# Antibody Fv variants against a Nitrosomonadaceae toxin

Target, a toxin from Nitrosomonadaceae: MPAIYKRPLAQEDLIEIWEYIAADSIDRADAFIDIVDDKLRTLATQPGMGRTRDELMAELHSFPVGRYILFYELVTDGIALVRVLHSARDIPAQFAGE

Starting heavy (HC) and light (LC) chains, each numbered sequentially: VH: QVQLLESGAVLARPGTSVKISCKASGFRLRFAIMHWVKQRPGQGLEWIGGNFAGRDETMYDPKFQGRVTITADTSTSTVFMELSSLRSEDTAVYYCARELLFTIDYWGQGTLVTVSS VL: DIQMTQSPSSLSASVGDRVTITCKASQDIDKYLSWYQQKPEKAPKSLIYYANKLEDGVPSRFSGSGSGTDYTLTISSLQPEDFATYYCLQIYNFPLTFGGGTKVEIK

The predicted pose of the binder on its target:
């Protein structure tokens, strides 16, 4: 199976999202994480499914999950999740100074 | 507990405007998407528009574009919907509703707007 | 815009009956479909999200299924409190669109 890595900022993003949702539904917060992990497994086997986002960061890809966007990069043995951001956020600003 | 408290019923004349408020509690509005839904008496549910409070971006159904304004005030945790140029077919219950993740999960009690001459 | 075709528009059933309600989307909505119950003079109540996930406190006789364009709400054994109007909603793309509703009435 291709490897799936989560960069430190992506881990922080997932924790923040989980905590926000869990404030009123732990089951829904857990469901979100499970759905993200399912999508990452699919992306690891088919990395080209995501949209290329070279305008944000070289070799970056994106894939939506609900109103959130997974940002990932290809690595030698799989993919690495870089960020998980709400689609309503100022996305370019989250990658400034890269 | 999540709660959405809408402003009271409105009796209005044709051609005037109405502004409905929806006070949110139990969650942080900044990270929420808030929707407005119309239901005429005996009719189905109809999406009007939604507001992405964190970026103050608003989406409207084209059928309402130009007559509806949706705004949010994160400092008071309140979302507003203003409907202008009222006509008899605007008589309906108007719900505010929260989207969390994959669904609209909490609804206000609804605000009855009655438009009559 | 994504059109949601809900059927039937109404049905009559007896307590204990199995009830099936369908929604068909005009394009693939990737399980971003919810089911709601609404009783007269009340706000809608969320039953099912993400096609098949049951909301907290919803009886297990309710279930959802489907993927792609075709989605189903099933009530395995209808109870007296289940006589209501049911709606599907897609949240895949804006504008959000509801199905036309299914009124479930006592036979």
């Amino acid at each position: 199976m291709p490897a799936i890595y989560k960069r430190p900022l992506a881990q922080e993003d997932l924790i923040e999202i989980w905590e926000y949702i869990a404030a009123d539904s732990i089951d829904r917060a857990d469901a979100f994480i499970d759905i993200v992990d399912d999508k990452l497994r699919t992306l690891a086997t088919q990395p080209g499914m995501g949209r290329t986002r070279d305008e944000l960061m070289a070799e970056l890809h994106s894939f939506p999950v609900g109103r959130y966007i997974l940002f990932y990069e290809l690595v030698t043995d799989g993919i690495a999740l870089v960020r998980v951001l709400h689609s309503a956020r100022d996305i370019p600003a989250q990658f400034a100074g890269e | 507990q999540v709660q959405l408290l809408e402003s009271g019923a409105v009796l209005a004349r044709p051609g005037t405007s109405v502004k409905i408020s929806c006070k949110a509690s139990g969650f942080r509005l900044r990270f929420a998407i808030m929707h407005w839904v119309k239901q005429r008496p005996g009719q189905g549910l109809e999406w009007i528009g939604g507001n992405f409070a964190g970026r103050d971006e608003t989406m409207y159904d084209p059928k309402f574009q130009g007559r509806v304004t949706i705004t949010a005030d994160t400092s008071t945790s309140t979302v507003f919907m203003e409907l202008s140029s009222l006509r008899s077919e605007d008589t309906a219950v108007y719900y505010c509703a929260r989207e969390l993740l994959f669904t609209i999960d909490y609804w206000g009690q609804g605000t009855l707007v009655t438009v009559s001459s | 815009d994504i059109q949601m075709t809900q059927s039937p528009s109404s049905l009559s059933a007896s307590v204990g009956d199995r009830v099936t309600i369908t929604c068909k989307a005009s394009q693939d909505i990737d399980k971003y479909l919810s089911w709601y119950q609404q009783k007269p003079e009340k706000a809608p109540k969320s039953l099912i999200y993400y096609a098949n996930k049951l909301e907290d406190g919803v009886p297990s006789r309710f279930s959802g299924s489907g993927s792609g364009t075709d989605y189903t709400l099933t009530i395995s054994s209808l109870q007296p409190e289940d006589f209501a109007t049911y709606y599907c909603l897609q949240i895949y793309n804006f504008p959000l669109t509801f199905g036309g509703g299914t009124k479930v009435e006592i036979k």

All structures and binding effects described here were predicted by computation, not measured.

## Round 1: glutamine in place of HC Glu99, isoleucine in place of LC Tyr32

The variant was far inferior by the score to the starting design, which remained the baseline. HC Glu99 had formed a salt bridge with target Arg67, and LC Tyr32 had hydrogen-bonded to the backbone of target Gly66. The variant could not be placed reliably, but losing the charge and the hydroxyl plausibly weakened its hold on this loop.

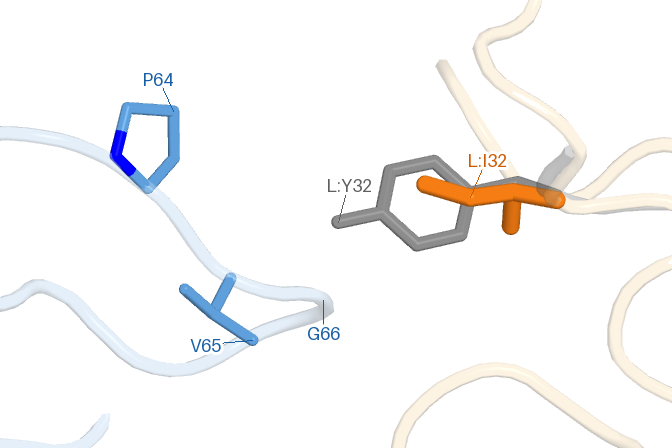
Isoleucine (orange) in place of LC Tyr32 (gray), overlaid on the earlier pose near target Pro64, Val65 and Gly66 (blue). Throughout, dashed lines are the polar contacts of just the one model drawn; the description keeps to bonds found in a majority of the models.

## Round 2: tyrosine in place of HC Arg28, glycine in place of HC Phe52

The modelled interface deteriorated, and the baseline stood. HC Arg28 had only grazed target Tyr20, whereas HC Phe52 had rested against target Ala88. Glycine offered no side chain for that contact, although the variant's uncertain pose left the cause open.

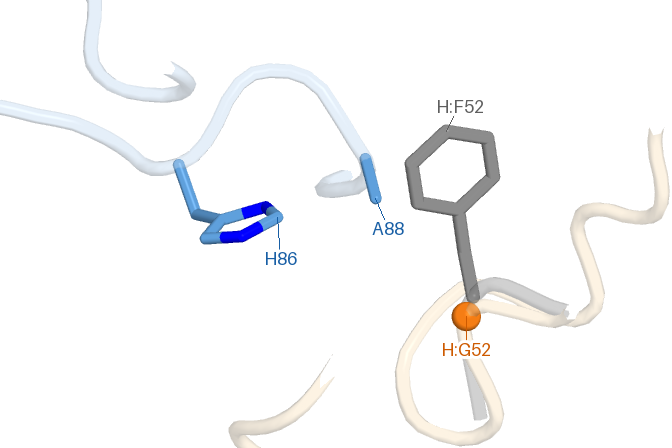
Glycine in place of HC Phe52, overlaid on the earlier pose near target His86 and Ala88.

## Round 3: tyrosine in place of LC Lys31, glutamate in place of LC Tyr32

This pair was superior by the score and became the baseline. LC Glu32 kept a hydrogen bond to the target Gly66 backbone without tyrosine's packing, suggesting that the ring was dispensable. Neither residue at LC 31 made steady contact, and the contacts did not explain the gain.

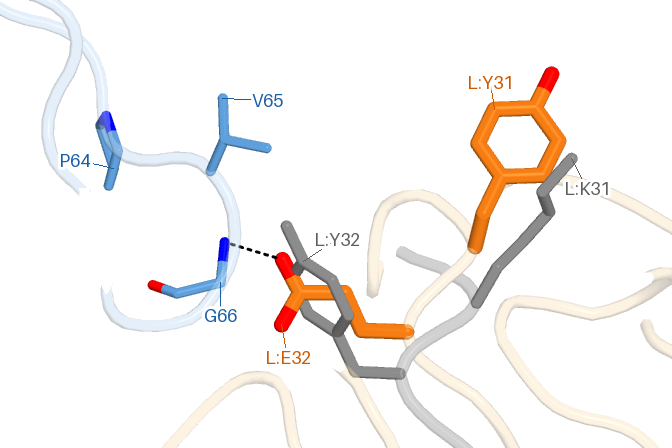
Tyrosine in place of LC Lys31 and glutamate in place of LC Tyr32, with target Pro64, Val65 and Gly66.

## Round 4: phenylalanine in place of LC Tyr49 and LC Leu96, leucine in place of LC Ile91

The variant was inferior by the score and was dropped. Framework residue LC Phe49 kept contact with target Arg28 and added Ala31, while LC 96 still only brushed target Arg67. However, Arg67 lost its hydrogen bond to the LC 91 backbone and its packing with LC Phe94, and HC Leu101 left target Ile21. These losses probably outweighed the added contact.

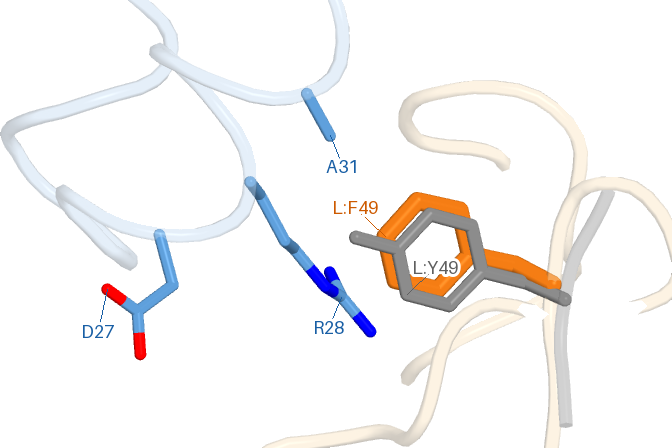
Phenylalanine in place of LC Tyr49, with target Asp27, Arg28 and Ala31.

## Round 5: asparagine in place of HC Phe31, phenylalanine in place of HC Leu100, valine in place of HC Leu101

The modelled interface improved, and all three replacements were carried forward. In CDR-H3, HC Phe100 kept leucine's contacts with target Tyr20 and Asp24, reached Ile21, and formed a backbone hydrogen bond to Arg28. The smaller HC Val101 ceded target Phe32 to HC Phe102, while HC Asn31 preserved the contacts with target Tyr20. Broader coverage of the target's helices may have offset the loss of the salt bridge between HC Asp105 and target Arg28.

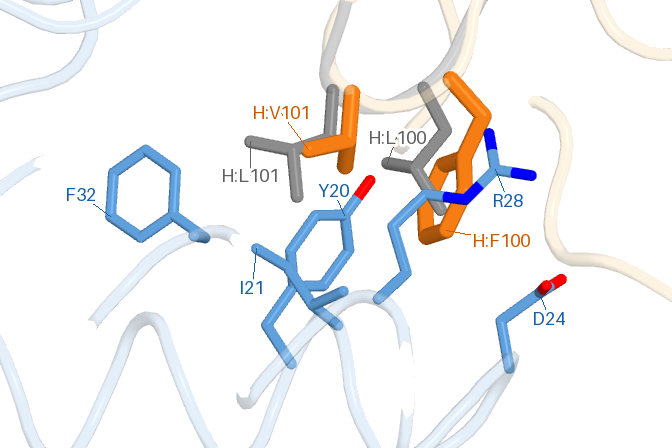
Phenylalanine in place of HC Leu100 and valine in place of HC Leu101, with target Tyr20, Ile21, Asp24, Arg28 and Phe32.

## Round 6: leucine in place of HC Ile33, tyrosine in place of LC Phe94, aspartate in place of LC Leu96

By the score, this combination was inferior, leaving the baseline unchanged. HC 33 and LC 94 still lay against target Arg67, which gained a hydrogen bond from LC Tyr94 and a salt bridge from LC Asp96. The contacts did not explain the decline, though burying extra polar groups can cost more than their bonds return.

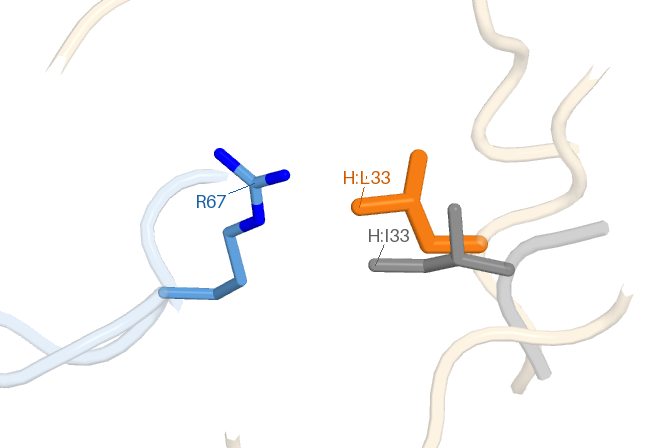
Leucine in place of HC Ile33, with target Arg67.

## Round 7: aspartate in place of HC Val101 and LC Phe94, glutamine in place of LC Ile91

The modelled interface deteriorated sharply, and the variant was discarded. No dependable pose emerged. HC Val101 had contacted target Ile21 and Arg28, while LC Ile91 and Phe94 had engaged target Arg67. Polar groups probably suited these hydrophobic positions poorly, despite the nearby arginines.

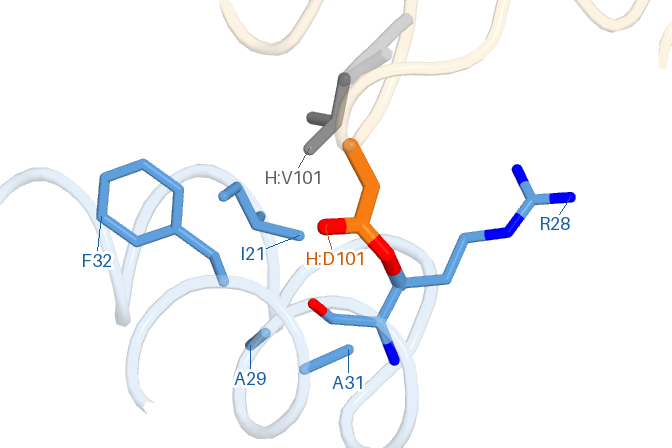
Aspartate in place of HC Val101, with target Ile21, Arg28, Ala29, Ala31 and Phe32.

## Round 8: isoleucine in place of HC Phe102, tyrosine in place of LC Ile91

The pair was far inferior by the score and was not kept. HC Phe102 had spanned target Phe32, Ile35, Val65 and Gly66, whereas isoleucine reached only Arg28 and Ile35. The backbone hydrogen bonds from LC 91 to target Arg67 and from HC Phe100 to target Arg28 both disappeared. New contacts in CDR-H1 and CDR-H2 apparently did not compensate.

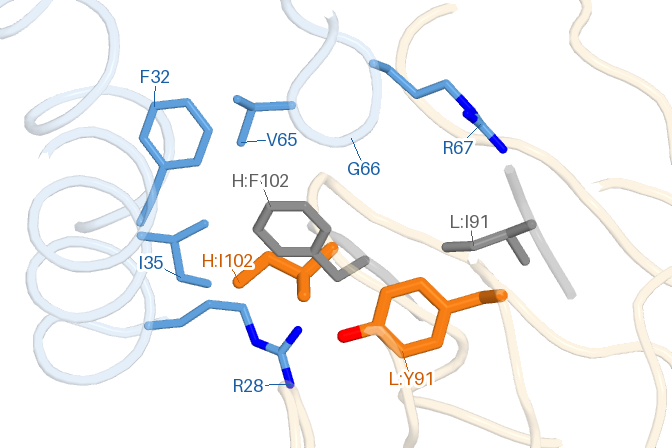
Isoleucine in place of HC Phe102 and tyrosine in place of LC Ile91, with target Arg28, Phe32, Ile35, Val65, Gly66 and Arg67.

## Round 9: leucine in place of HC Phe102, tyrosine in place of LC Lys53, serine in place of LC Asn93

These replacements were superior by the score and formed the next baseline. HC Leu102 retained only target Val65 among phenylalanine's partners, and LC 93 still made no steady contact. LC Tyr53 covered target Ala31 and Ile35 as lysine had, perhaps suiting that nonpolar patch better. HC Arg55 also gained a hydrogen bond to the target Ser87 backbone. No single replacement could be credited.

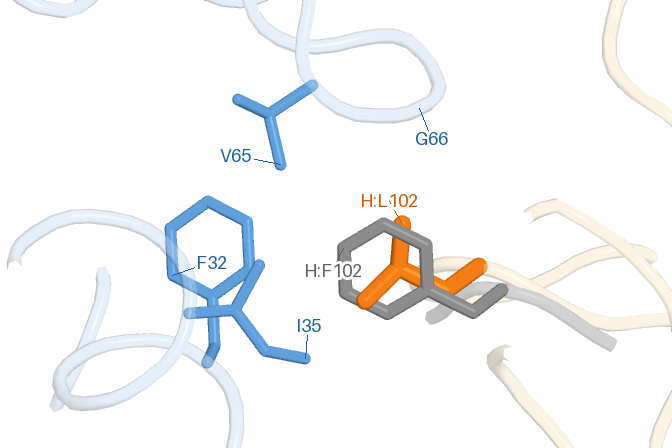
Leucine in place of HC Phe102, with target Phe32, Ile35, Val65 and Gly66.

## Round 10: phenylalanine in place of HC Leu102, proline in place of LC Glu55, valine in place of LC Phe94

A large deterioration of the modelled interface left the baseline in place. HC Phe102 recovered its earlier contacts, but target Arg28 lost its salt bridge with LC 55 and its hydrogen bond with LC Tyr49. Target Arg67 lost both the LC 94 packing and the bond to the LC Ile91 backbone. Disruption around both arginines was a plausible cause.

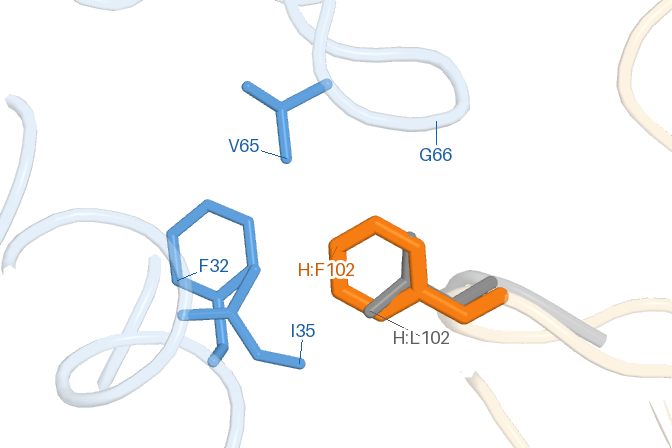
Phenylalanine in place of HC Leu102, with target Phe32, Ile35, Val65 and Gly66.

## Round 11: leucine in place of HC Arg55, aspartate in place of HC Phe100, valine in place of LC Ile91

Far inferior by the score, this variant was set aside. Its pose was unresolved. Leucine could not reproduce HC Arg55's bond to target Ser87, and aspartate would have put a negative charge beside target Asp24, where a ring had sat. The shorter LC Val91 may also have disturbed the contact with target Arg67.

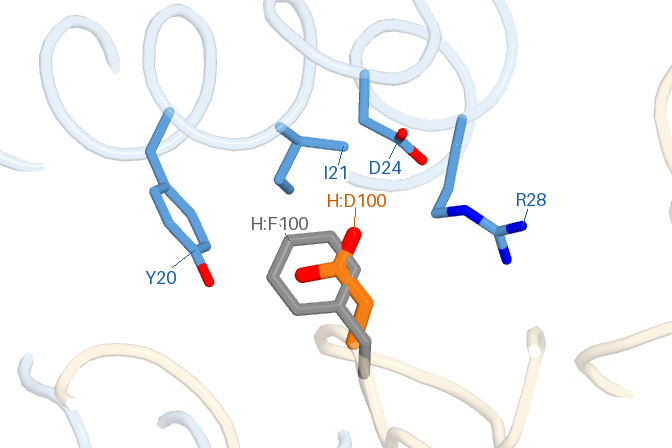
Aspartate in place of HC Phe100, with target Tyr20, Ile21, Asp24 and Arg28.

## Round 12: glutamine in place of LC Tyr49, phenylalanine in place of LC Tyr50, leucine in place of LC Phe94

The modelled interface deteriorated greatly, and the baseline was retained. LC Tyr49, Tyr50 and Phe94 had lain against target Arg28, Ile35 and Arg67, respectively. Aromatic rings pack well against arginine, so removing two may have mattered, but no trustworthy pose was available to confirm this.

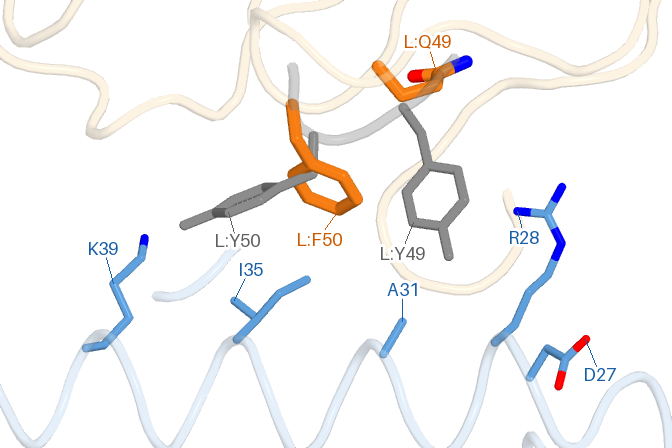
Glutamine in place of LC Tyr49 and phenylalanine in place of LC Tyr50, with target Asp27, Arg28, Ala31, Ile35 and Lys39.

## Round 13: isoleucine in place of HC Phe100, glutamine in place of LC Tyr49, tryptophan in place of LC Phe94

This set was also far inferior by the score and was dropped. Its placement was uncertain. It removed the rings contacting target Tyr20 and Arg28 and enlarged the one beside Arg67, any of which could have spoiled the fit.

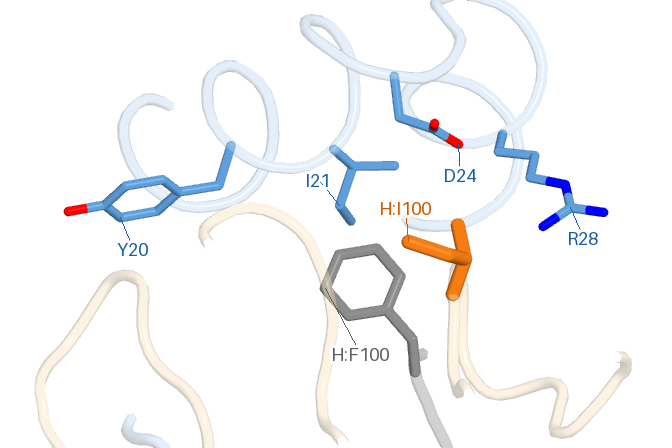
Isoleucine in place of HC Phe100, with target Tyr20, Ile21, Asp24 and Arg28.

## Round 14: isoleucine in place of HC Ala53, methionine in place of LC Glu55, asparagine in place of LC Tyr92

The modelled interface improved, making this variant the baseline. LC Met55 packed against target Arg28, suggesting that glutamate's salt bridge was not essential. HC Val101 traded packing on that arginine for a backbone hydrogen bond, and HC Phe52 moved from target His86 and Ala88 to Arg67. HC Ile53 and LC Asn92 made no steady contact, and the source of the gain was not isolated.

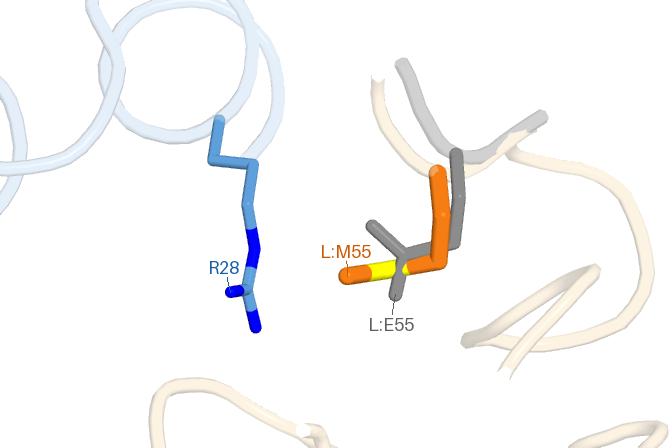
Methionine in place of LC Glu55, with target Arg28.

## Round 15: isoleucine in place of HC Arg30, methionine in place of HC Phe52, valine in place of HC Thr58

The variant was roughly level by the score, so the baseline stayed. HC Met52 contacted target Ala88 instead of Arg67, and HC Arg55 gained a bond to the Ala88 backbone, apparently an even exchange. HC 30 and 58 had no steady contact before or after.

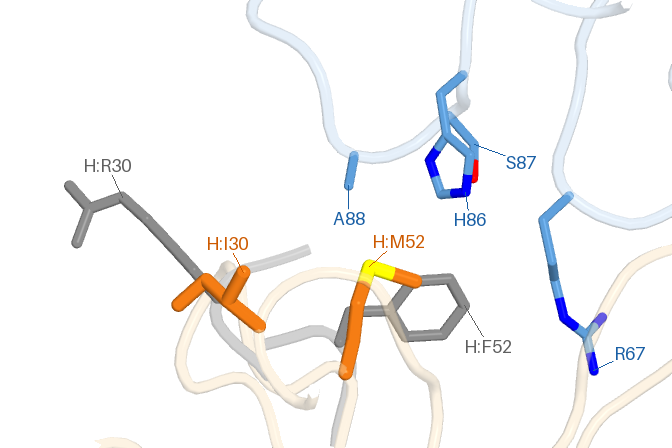
Methionine in place of HC Phe52 and isoleucine in place of HC Arg30, with target Arg67, His86, Ser87 and Ala88.

## Final design

The round 14 design was best overall, far superior to the start by the score, and had a confidently predicted interface. It combined the replacements from rounds 3, 5, 9 and 14.

Final sequences: VH: QVQLLESGAVLARPGTSVKISCKASGFRLRNAIMHWVKQRPGQGLEWIGGNFIGRDETMYDPKFQGRVTITADTSTSTVFMELSSLRSEDTAVYYCAREFVLTIDYWGQGTLVTVSS VL: DIQMTQSPSSLSASVGDRVTITCKASQDIDYELSWYQQKPEKAPKSLIYYANYLMDGVPSRFSGSGSGTDYTLTISSLQPEDFATYYCLQINSFPLTFGGGTKVEIK

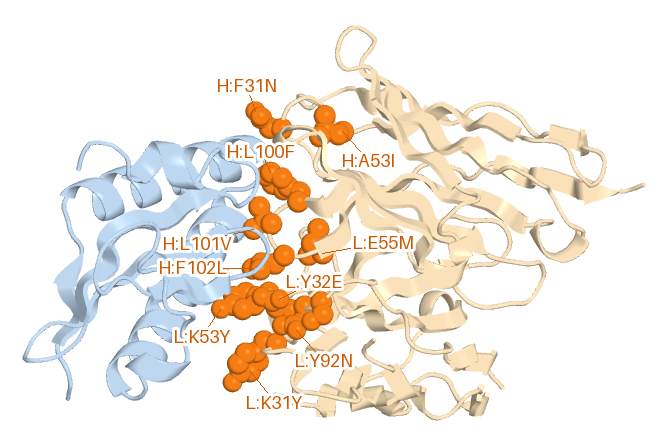
The final complex, with the target pale blue, the binder pale orange and the changed side chains as orange spheres.

The predictions favored enclosing two target arginines. Arg67 was held by acidic HC Glu99, hydrophobic HC Ile33, HC Phe52 and LC Phe94, and the LC Ile91 backbone. Arg28 was met by LC Tyr49, LC Met55, acidic HC Asp105 and the CDR-H3 backbone.

They also favored hydrophobic residues at HC 100 to 102 over target Tyr20, Ile21, Phe32 and Val65, and tyrosines at LC 50 and 53 over target Ile35. Polar partners completed the interface: LC Glu32 for target Gly66, HC Arg55 for Ser87, HC Arg98 for Asp24 and LC Asp30 for Lys39.

The predictions disfavored aspartate at HC 100 or 101, neutralizing HC Glu99, and every variant that altered LC Tyr49, Ile91 or Phe94, although none of these changes was tested alone.